# Editing a minibinder against a DUF559 domain

Target, a DUF559 domain-containing protein from the Parcubacteria group: MTDLYNKKEYTFIRRKLRKETPKGEQILWQKLRRKTLGCKFRRQYGIGKYVVDFYCQELRLAIEVDGITHEDKADYEKERNQFLKCKNIKVLHFRSEEIFYNLDNLVEGLYNLCEELKTKL

Starting binder, 89 residues: MTEAQKLLKKFQDEAVEKSPGITTAKDFKKLAEKIYEEQKGKMTESEKYLVELFIAAIEKEVPFYNDGDFTQEDAKDIADDFMNLVETQ

Computed backbone of the complex, before any changes:
Amino acid sequence: MTDLYNKKEYTFIRRKLRKETPKGEQILWQKLRRKTLGCKFRRQYGIGKYVVDFYCQELRLAIEVDGITHEDKADYEKERNQFLKCKNIKVLHFRSEEIFYNLDNLVEGLYNLCEELKTKL
Amino acid sequence: MTEAQKLLKKFQDEAVEKSPGITTAKDFKKLAEKIYEEQKGKMTESEKYLVELFIAAIEKEVPFYNDGDFTQEDAKDIADDFMNLVETQ
């Protein structure tokens, strides 16, 4: 039982570790790390049974890069977004193209949103 | 926390405590590997598996840090965030 249980508990982590690391996440992280926007973001953060690409606990703000990959996963993403919404977590979705080609405006908008959310704490 | 998770926490705390002076995620991985090789003889299979997963997680962090732009706070965050993933499974 214990051996079986331990292996099942970590299958998700193992599969996640085998995936290629998206370039958009790497670029965006440079703008989020070390409280660059005035609040602390974590990467690949677990919330319930879901994992978000970036998460700020103080603001209850999650950020996803290329979160939907195919239409046959749309129900999963809908349930995930509903769960996060029920937890009062705001979720932003960016496409990698926005990060590659519009980073400065994206970061400015994100900074302004973070400042706005701080005033509502 | 399971006994394996408790061992992982102790392992992580030691690696983070020994990380000052390390300026790349890749070198932090090497530090963790050195500690693991020294201690794995005293670990159960579940503990070894979990520590090996943590070391693999450090490798996945390498592209997210520029050389010379890695600190003990980054090491602690990597450890804490991996523990969060483990605990949410």
């Amino acid at each position: 039982m214990t051996d079986l249980y331990n292996k099942k508990e970590y299958t998700f982590i193992r599969r996640k570790l085998r995936k290629e690391t998206p370039k958009g996440e790497q670029i965006l992280w440079q703008k989020l790390r070390r409280k660059t926007l005035g609040c602390k973001f974590r990467r690949q953060y677990g919330i319930g049974k879901y994992v978000v690409d970036f998460y700020c606990q103080e603001l209850r703000l999650a950020i996803e890069v290329d979160g939907i990959t195919h239409e046959d996963k749309a129900d999963y993403e809908k349930e995930r977004n509903q769960f996060l919404k029920c937890k009062n977590i705001k979720v932003l979705h960016f496409r990698s193209e926005e990060i590659f080609y519009n980073l400065d405006n994206l970061v400015e908008g994100l900074y302004n949103l973070c400042e706005e959310l701080k005033t509502k704490l | 926390m399971t006994e394996a998770q408790k061992l992982l926490k102790k392992f992580q705390d030691e690696a983070v405590e020994k990380s000052p002076g390390i300026t790349t995620a890749k070198d932090f991985k090497k530090l963790a590997e050195k500690i693991y090789e020294e201690q794995k003889g005293k670990m159960t299979e579940s503990e070894k598996y979990l520590v090996e997963l943590f070391i693999a997680a450090i490798e996945k962090e390498v592209p997210f840090y520029n050389d010379g732009d890695f600190t003990q706070e980054d090491a602690k965050d990597i450890a804490d965030d991996f523990m969060n993933l483990v605990e949410t499974q």

At one end of the site, a target helix presents Y10, I13 and L17 to binder helices 3 and 4. Target T21, E25, Q26 and W29 surround binder F64, while target R33, R34, K40, R42 and R43 form a basic stretch facing the binder's acidic residues. All structures and binding effects here are computed, not measured.

## S46K

Binder S46, in helix 3, has no lasting contact with the target. With S46K, the target is predicted to be held more weakly, so the starting design stays. The lysine finds no partner either and the binder docks differently, which the local contacts do not explain.

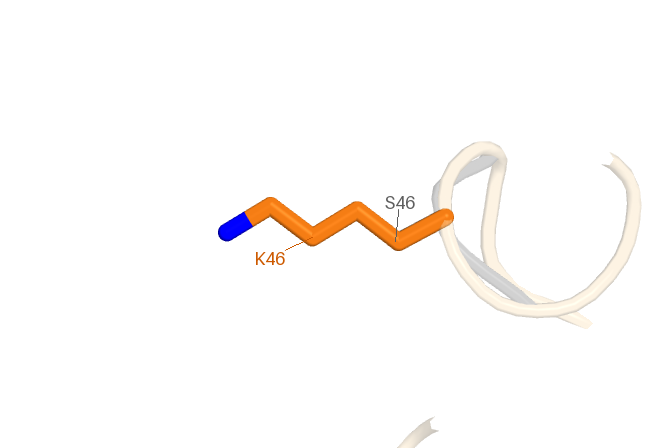
S46K with no target residue in range; close-ups show old side chains in gray, new ones in orange and target residues in blue. The close-ups each come from a single predicted structure, whose polar contacts are dashed; the discussion ignores those that don't recur across predictions.

## F64H+D69S+D74W+L85P

Binder F64 lies against target T21, E25, Q26, W29 and R43. Binder D69 and D74 form salt bridges with target R33 and R34, and binder L85 rests on target I13 and V51. Carrying these edits, the modelled complex appears far less stable than the best design so far, and no reliable pose emerges. Lost charge pairs, a more polar ring and a proline in helix 4 could each contribute.

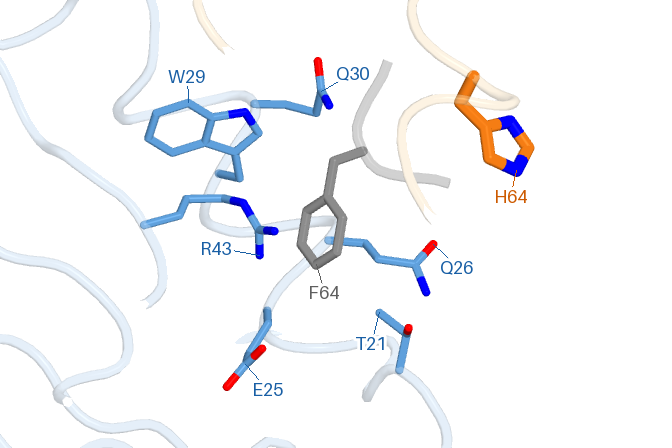
F64H overlaid beside target T21, E25, Q26, W29, Q30 and R43.

## T71N

Binder T71, in the loop before helix 4, only grazes target R34. T71N is a predicted gain for binding and is carried forward. The asparagine touches R34 just as lightly, so the contacts offer no explanation.

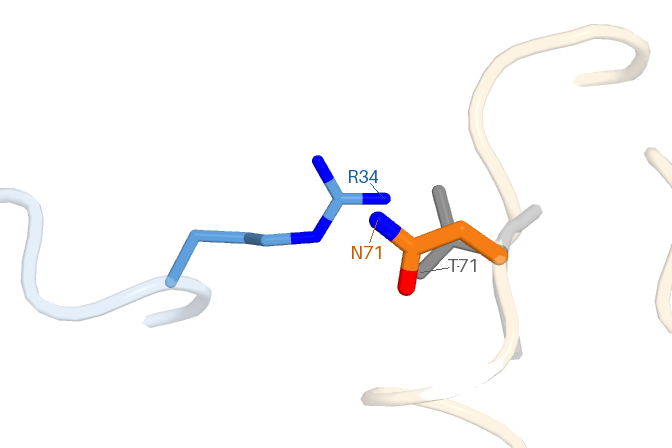
T71N beside target R34.

## E61R+F64Y+N84G

Binder E61 pairs with target R43, binder F64 fills its pocket beside target W29, and binder N84 hydrogen-bonds to target Y45 and the G46 backbone. Predicted engagement is greatly reduced, and the mutant cannot be placed with confidence. Arginine may repel R43, tyrosine may crowd the pocket, and glycine may loosen helix 4.

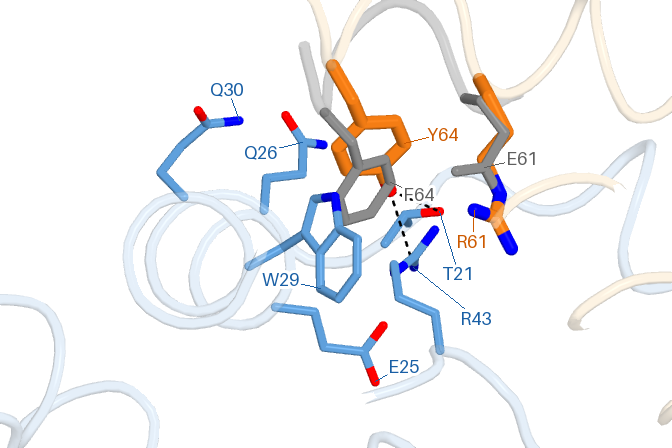
F64Y and E61R with target T21, E25, Q26, W29, Q30 and R43.

## Q5M+N71S+E73L+D74Q

Binder Q5, in helix 1, hydrogen-bonds to target Y10, and binder N71 brushes target R34. Binder E73 pairs with target K40, and binder D74 with target R33 and R34. The computed verdict is strongly detrimental, with no dependable pose. Removing negative charge opposite the basic stretch is a plausible cause, though no edit is isolated.

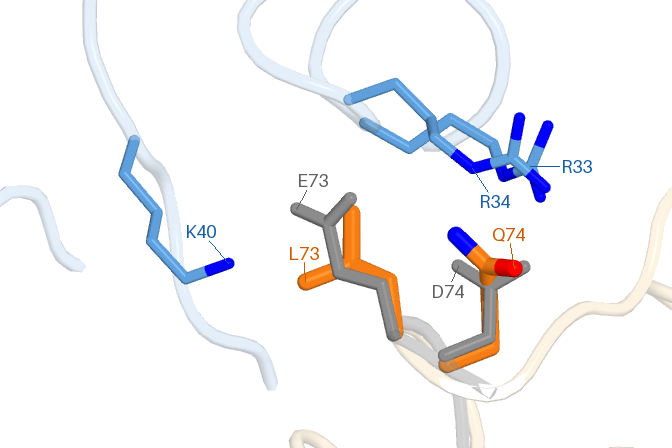
E73L and D74Q overlaid near target R33, R34 and K40.

## S46K with N71 present

In the best design so far, binder S46 sits at the edge of contact with target N6. For S46K here, the binding prediction is unfavorable. Again the lysine has no stable partner and the pose changes, for no evident local reason.

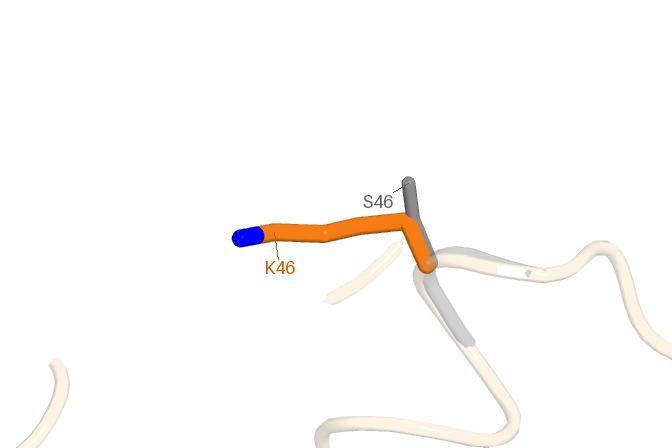
S46K, with no target residue near enough to draw.

## F64Y

Binder F64, in helix 3, nestles among target T21, E25, Q26, W29 and R43, and its backbone hydrogen-bonds to target Q30. Should F64Y be adopted, a looser hold on the target is expected. The binder takes another pose, with the tyrosine against target R34. The pocket probably accommodates the added hydroxyl poorly.

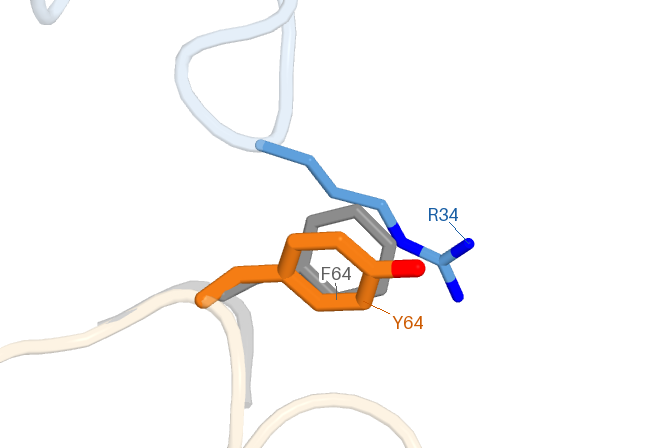
F64Y beside target R34.

## L50R

Binder L50, in helix 3, leans on target Y10. With L50R, the modelled complex appears less stable than the best design so far. The arginine keeps no regular contact and the binder docks differently. A long, charged side chain is probably a poor substitute for leucine against that aromatic ring.

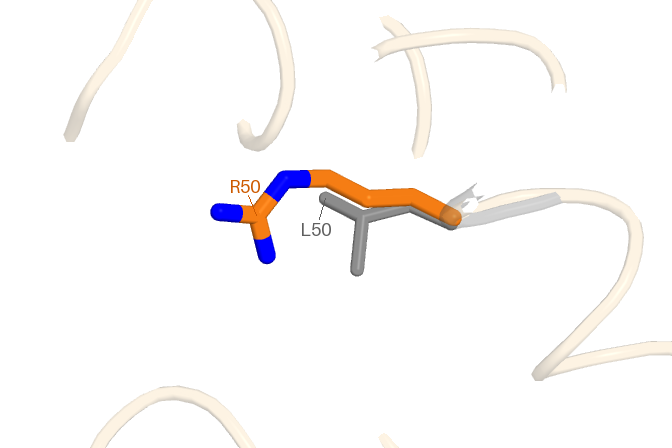
L50R, with no target residue in drawing range.

## D80E+D81N+T88N

In binder helix 4, D80 hardly reaches target R42, D81 forms a salt bridge with it, and T88 rests on target G46. Together the edits are a predicted gain, and this mutant becomes the best design so far.

E80, longer by one methylene, takes over the salt bridge. N81 hydrogen-bonds to R42 and the target R43 backbone, and N88 to the G46 backbone. Keeping the charge pair while adding backbone hydrogen bonds likely helps, though the credit cannot be divided.

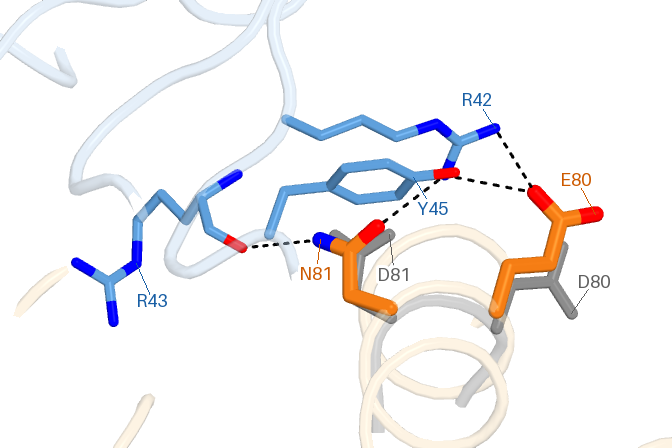
D81N and D80E with target R42, R43 and Y45.

## N84L

Binder N84, in helix 4, lies against target Y45 and G46 and hydrogen-bonds to both. N84L reduces predicted engagement. The leucine rests on target R42 instead. Binder Y65 and Q89 gain contacts, but the salt bridges from binder E73 to target K40 and binder D77 to target R42 disappear. The amide, which leucine lacks, probably helps align the helix.

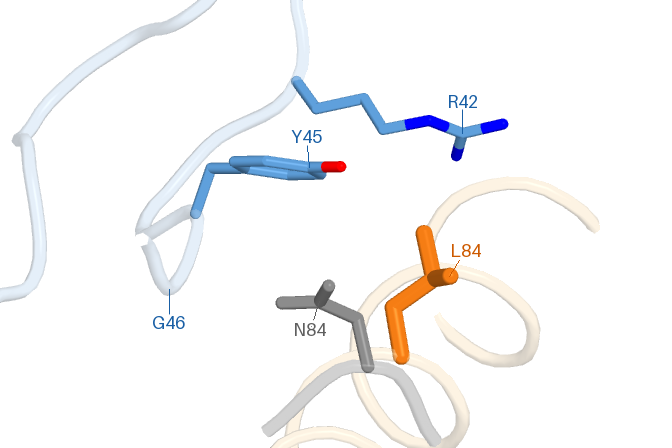
N84L with target R42, Y45 and G46.

## F70V

Binder F70, in the loop before helix 4, makes only glancing contact with target R34. F70V is computed to be strongly detrimental. Valine loses that touch, and distant hydrogen bonds from binder Q5 and Y49 vanish, although binder Y65 and Q89 gain packing. The local contact hardly explains so large a loss; the ring may support the binder's own fold.

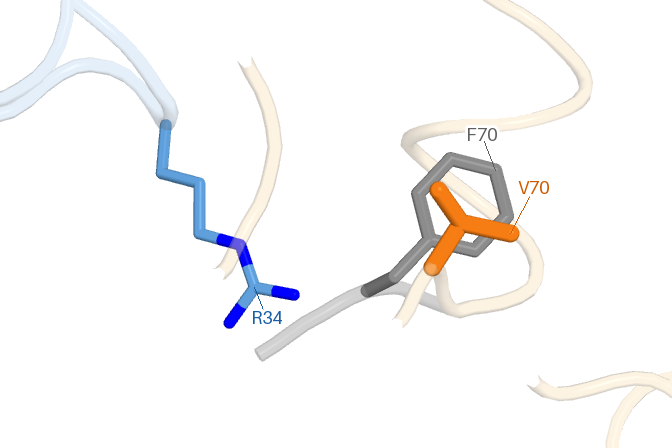
F70V beside target R34.

## K60L+F82M+L85M+Q89L

Binder K60 lies along target L17 and hydrogen-bonds to target T21 and the K19 backbone. Binder F82, L85 and Q89 all touch target I13. For this mutant, the predicted verdict is unfavorable.

The pose shifts: L60 meets target I13, K16 and L17, M82 loses steady contact, M85 moves to target F12 and L89 to target E9. Binder F64 also leaves target T21. The new nonpolar contacts apparently cannot replace the original hydrogen bonds and fit.

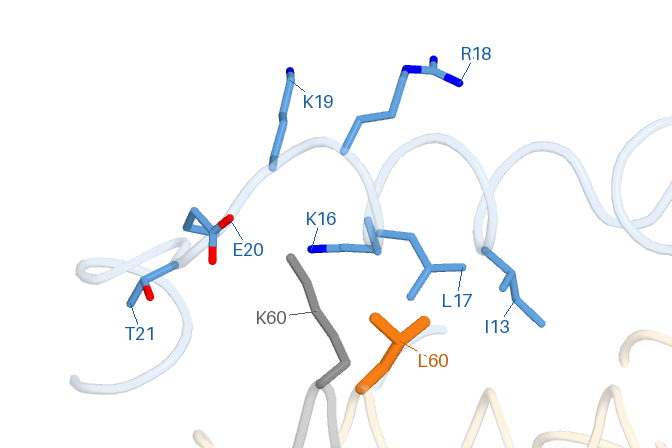
K60L near target I13, K16, L17, K19 and T21.

## Y49F+D74N+N81H+L85E

Binder Y49 hydrogen-bonds to target R14 and the N6 and E9 backbone. Binder D74 pairs with target R33 and R34, N81 bonds to target R42 and R43, and L85 covers target I13 and V51. With these edits, the target is expected to be held far more weakly, and no trustworthy pose results. The lost hydroxyl, the neutralized aspartate and a charge on a nonpolar patch are all possible causes.

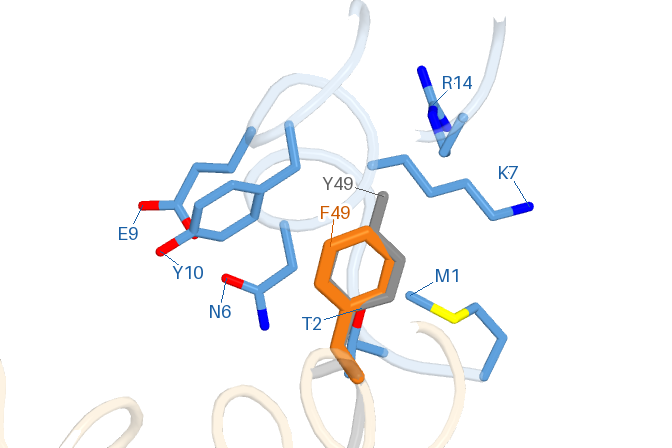
Y49F overlaid near target N6, K7, E9, Y10 and R14.

## E61H+E73Q+D74N

Binder E61 forms a salt bridge with target R43, E73 with target K40, and D74 with target R33 and R34. Carrying these edits, the computed complex appears much less stable, and its pose is uncertain. Glutamine and asparagine roughly preserve shape, so lost charge is the likely explanation.

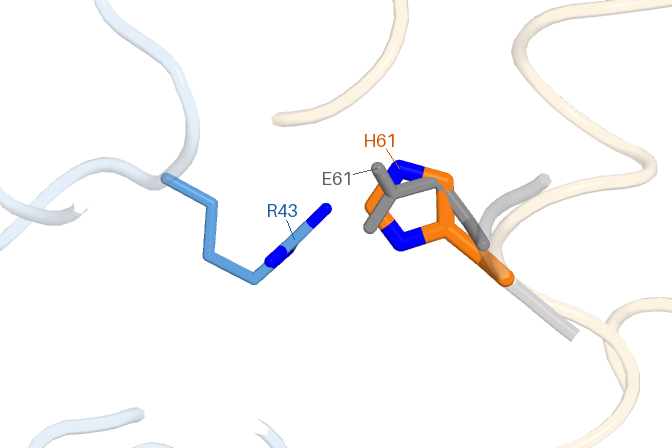
E61H overlaid beside target R43.

## T24S+K42S+S46K+N66P

Binder T24 and K42, both in loops, and S46 have no persistent target contact, while binder N66 skims target Q30. The combination is a predicted gain and is carried forward.

P66 packs against Q30, K46 grazes target E9, and both serines stay clear of the target. Binder Y65 gains target W29, and binder Q89 gains target F12. Proline may steady its loop, but no edit can claim the gain. S46K was unfavorable alone, so it may be context-dependent or simply outweighed.

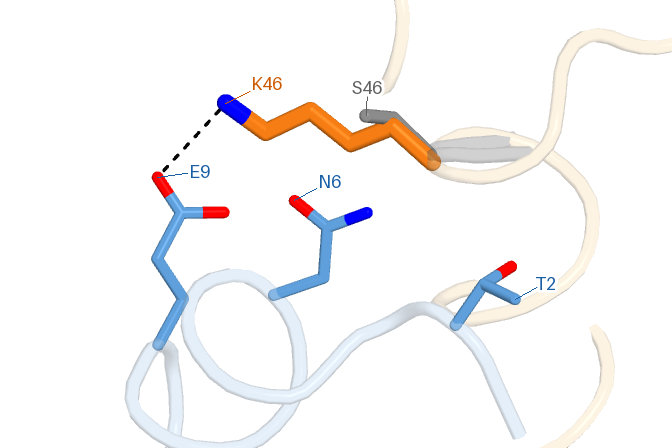
S46K near target T2, N6 and E9.

## Q5M

Binder Q5 hydrogen-bonds to target Y10. The predicted effect of Q5M on engagement is about neutral, and Q5 stays. Methionine makes no lasting contact, so the bond seems dispensable. This suggests that the other edits drove the loss in Q5M+N71S+E73L+D74Q, although the background differs.

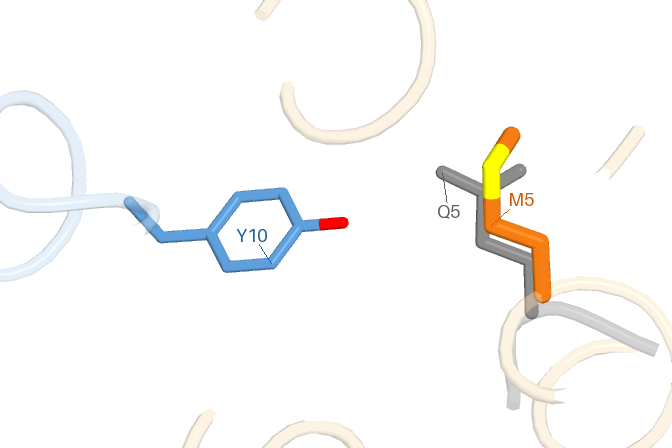
Q5M beside target Y10.

## The resulting design

The best design overall carries T24S+K42S+S46K+N66P+T71N+D80E+D81N+T88N. It is predicted to bind far better than the start, with a confidently modelled interface.

Final binder: MTEAQKLLKKFQDEAVEKSPGITSAKDFKKLAEKIYEEQKGSMTEKEKYLVELFIAAIEKEVPFYPDGDFNQEDAKDIAENFMNLVENQ

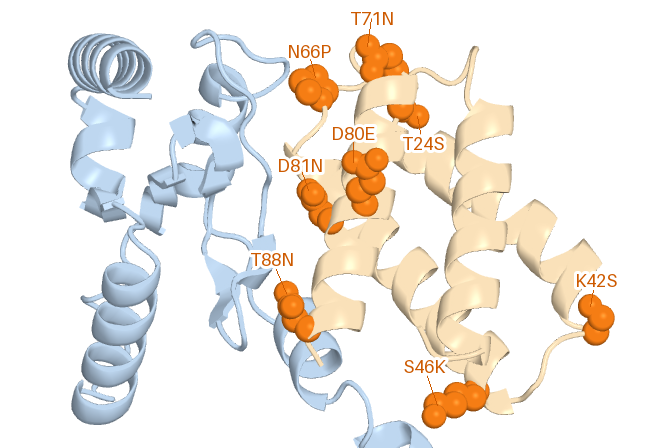
The final complex, with the target in pale blue, the binder in pale orange and side chains that differ from the start as orange spheres.

## What this target wants

The predictions favor acidic binder residues at 61, 69, 73, 74, 77 and 80, facing target R33, R34, K40, R42 and R43. Every mutant that replaces D74 fares far worse, though always alongside other edits. Along target R42 to G46, the predictions favor binder amides at 81, 84 and 88 that reach the backbone, with N84 the only one tested alone.

They also favor binder F64 in the pocket beside target W29, and Y49 and L50 against target Y10. Binder K60 beside target L17, F82 and L85 on target I13, and P66 on target Q30 have support only from grouped edits.

The predictions argue against stripping the binder's interface acids, adding a hydroxyl at 64, placing arginine at 50 or trading N84 for leucine. They also favor keeping the ring at 70, however little of the target it touches.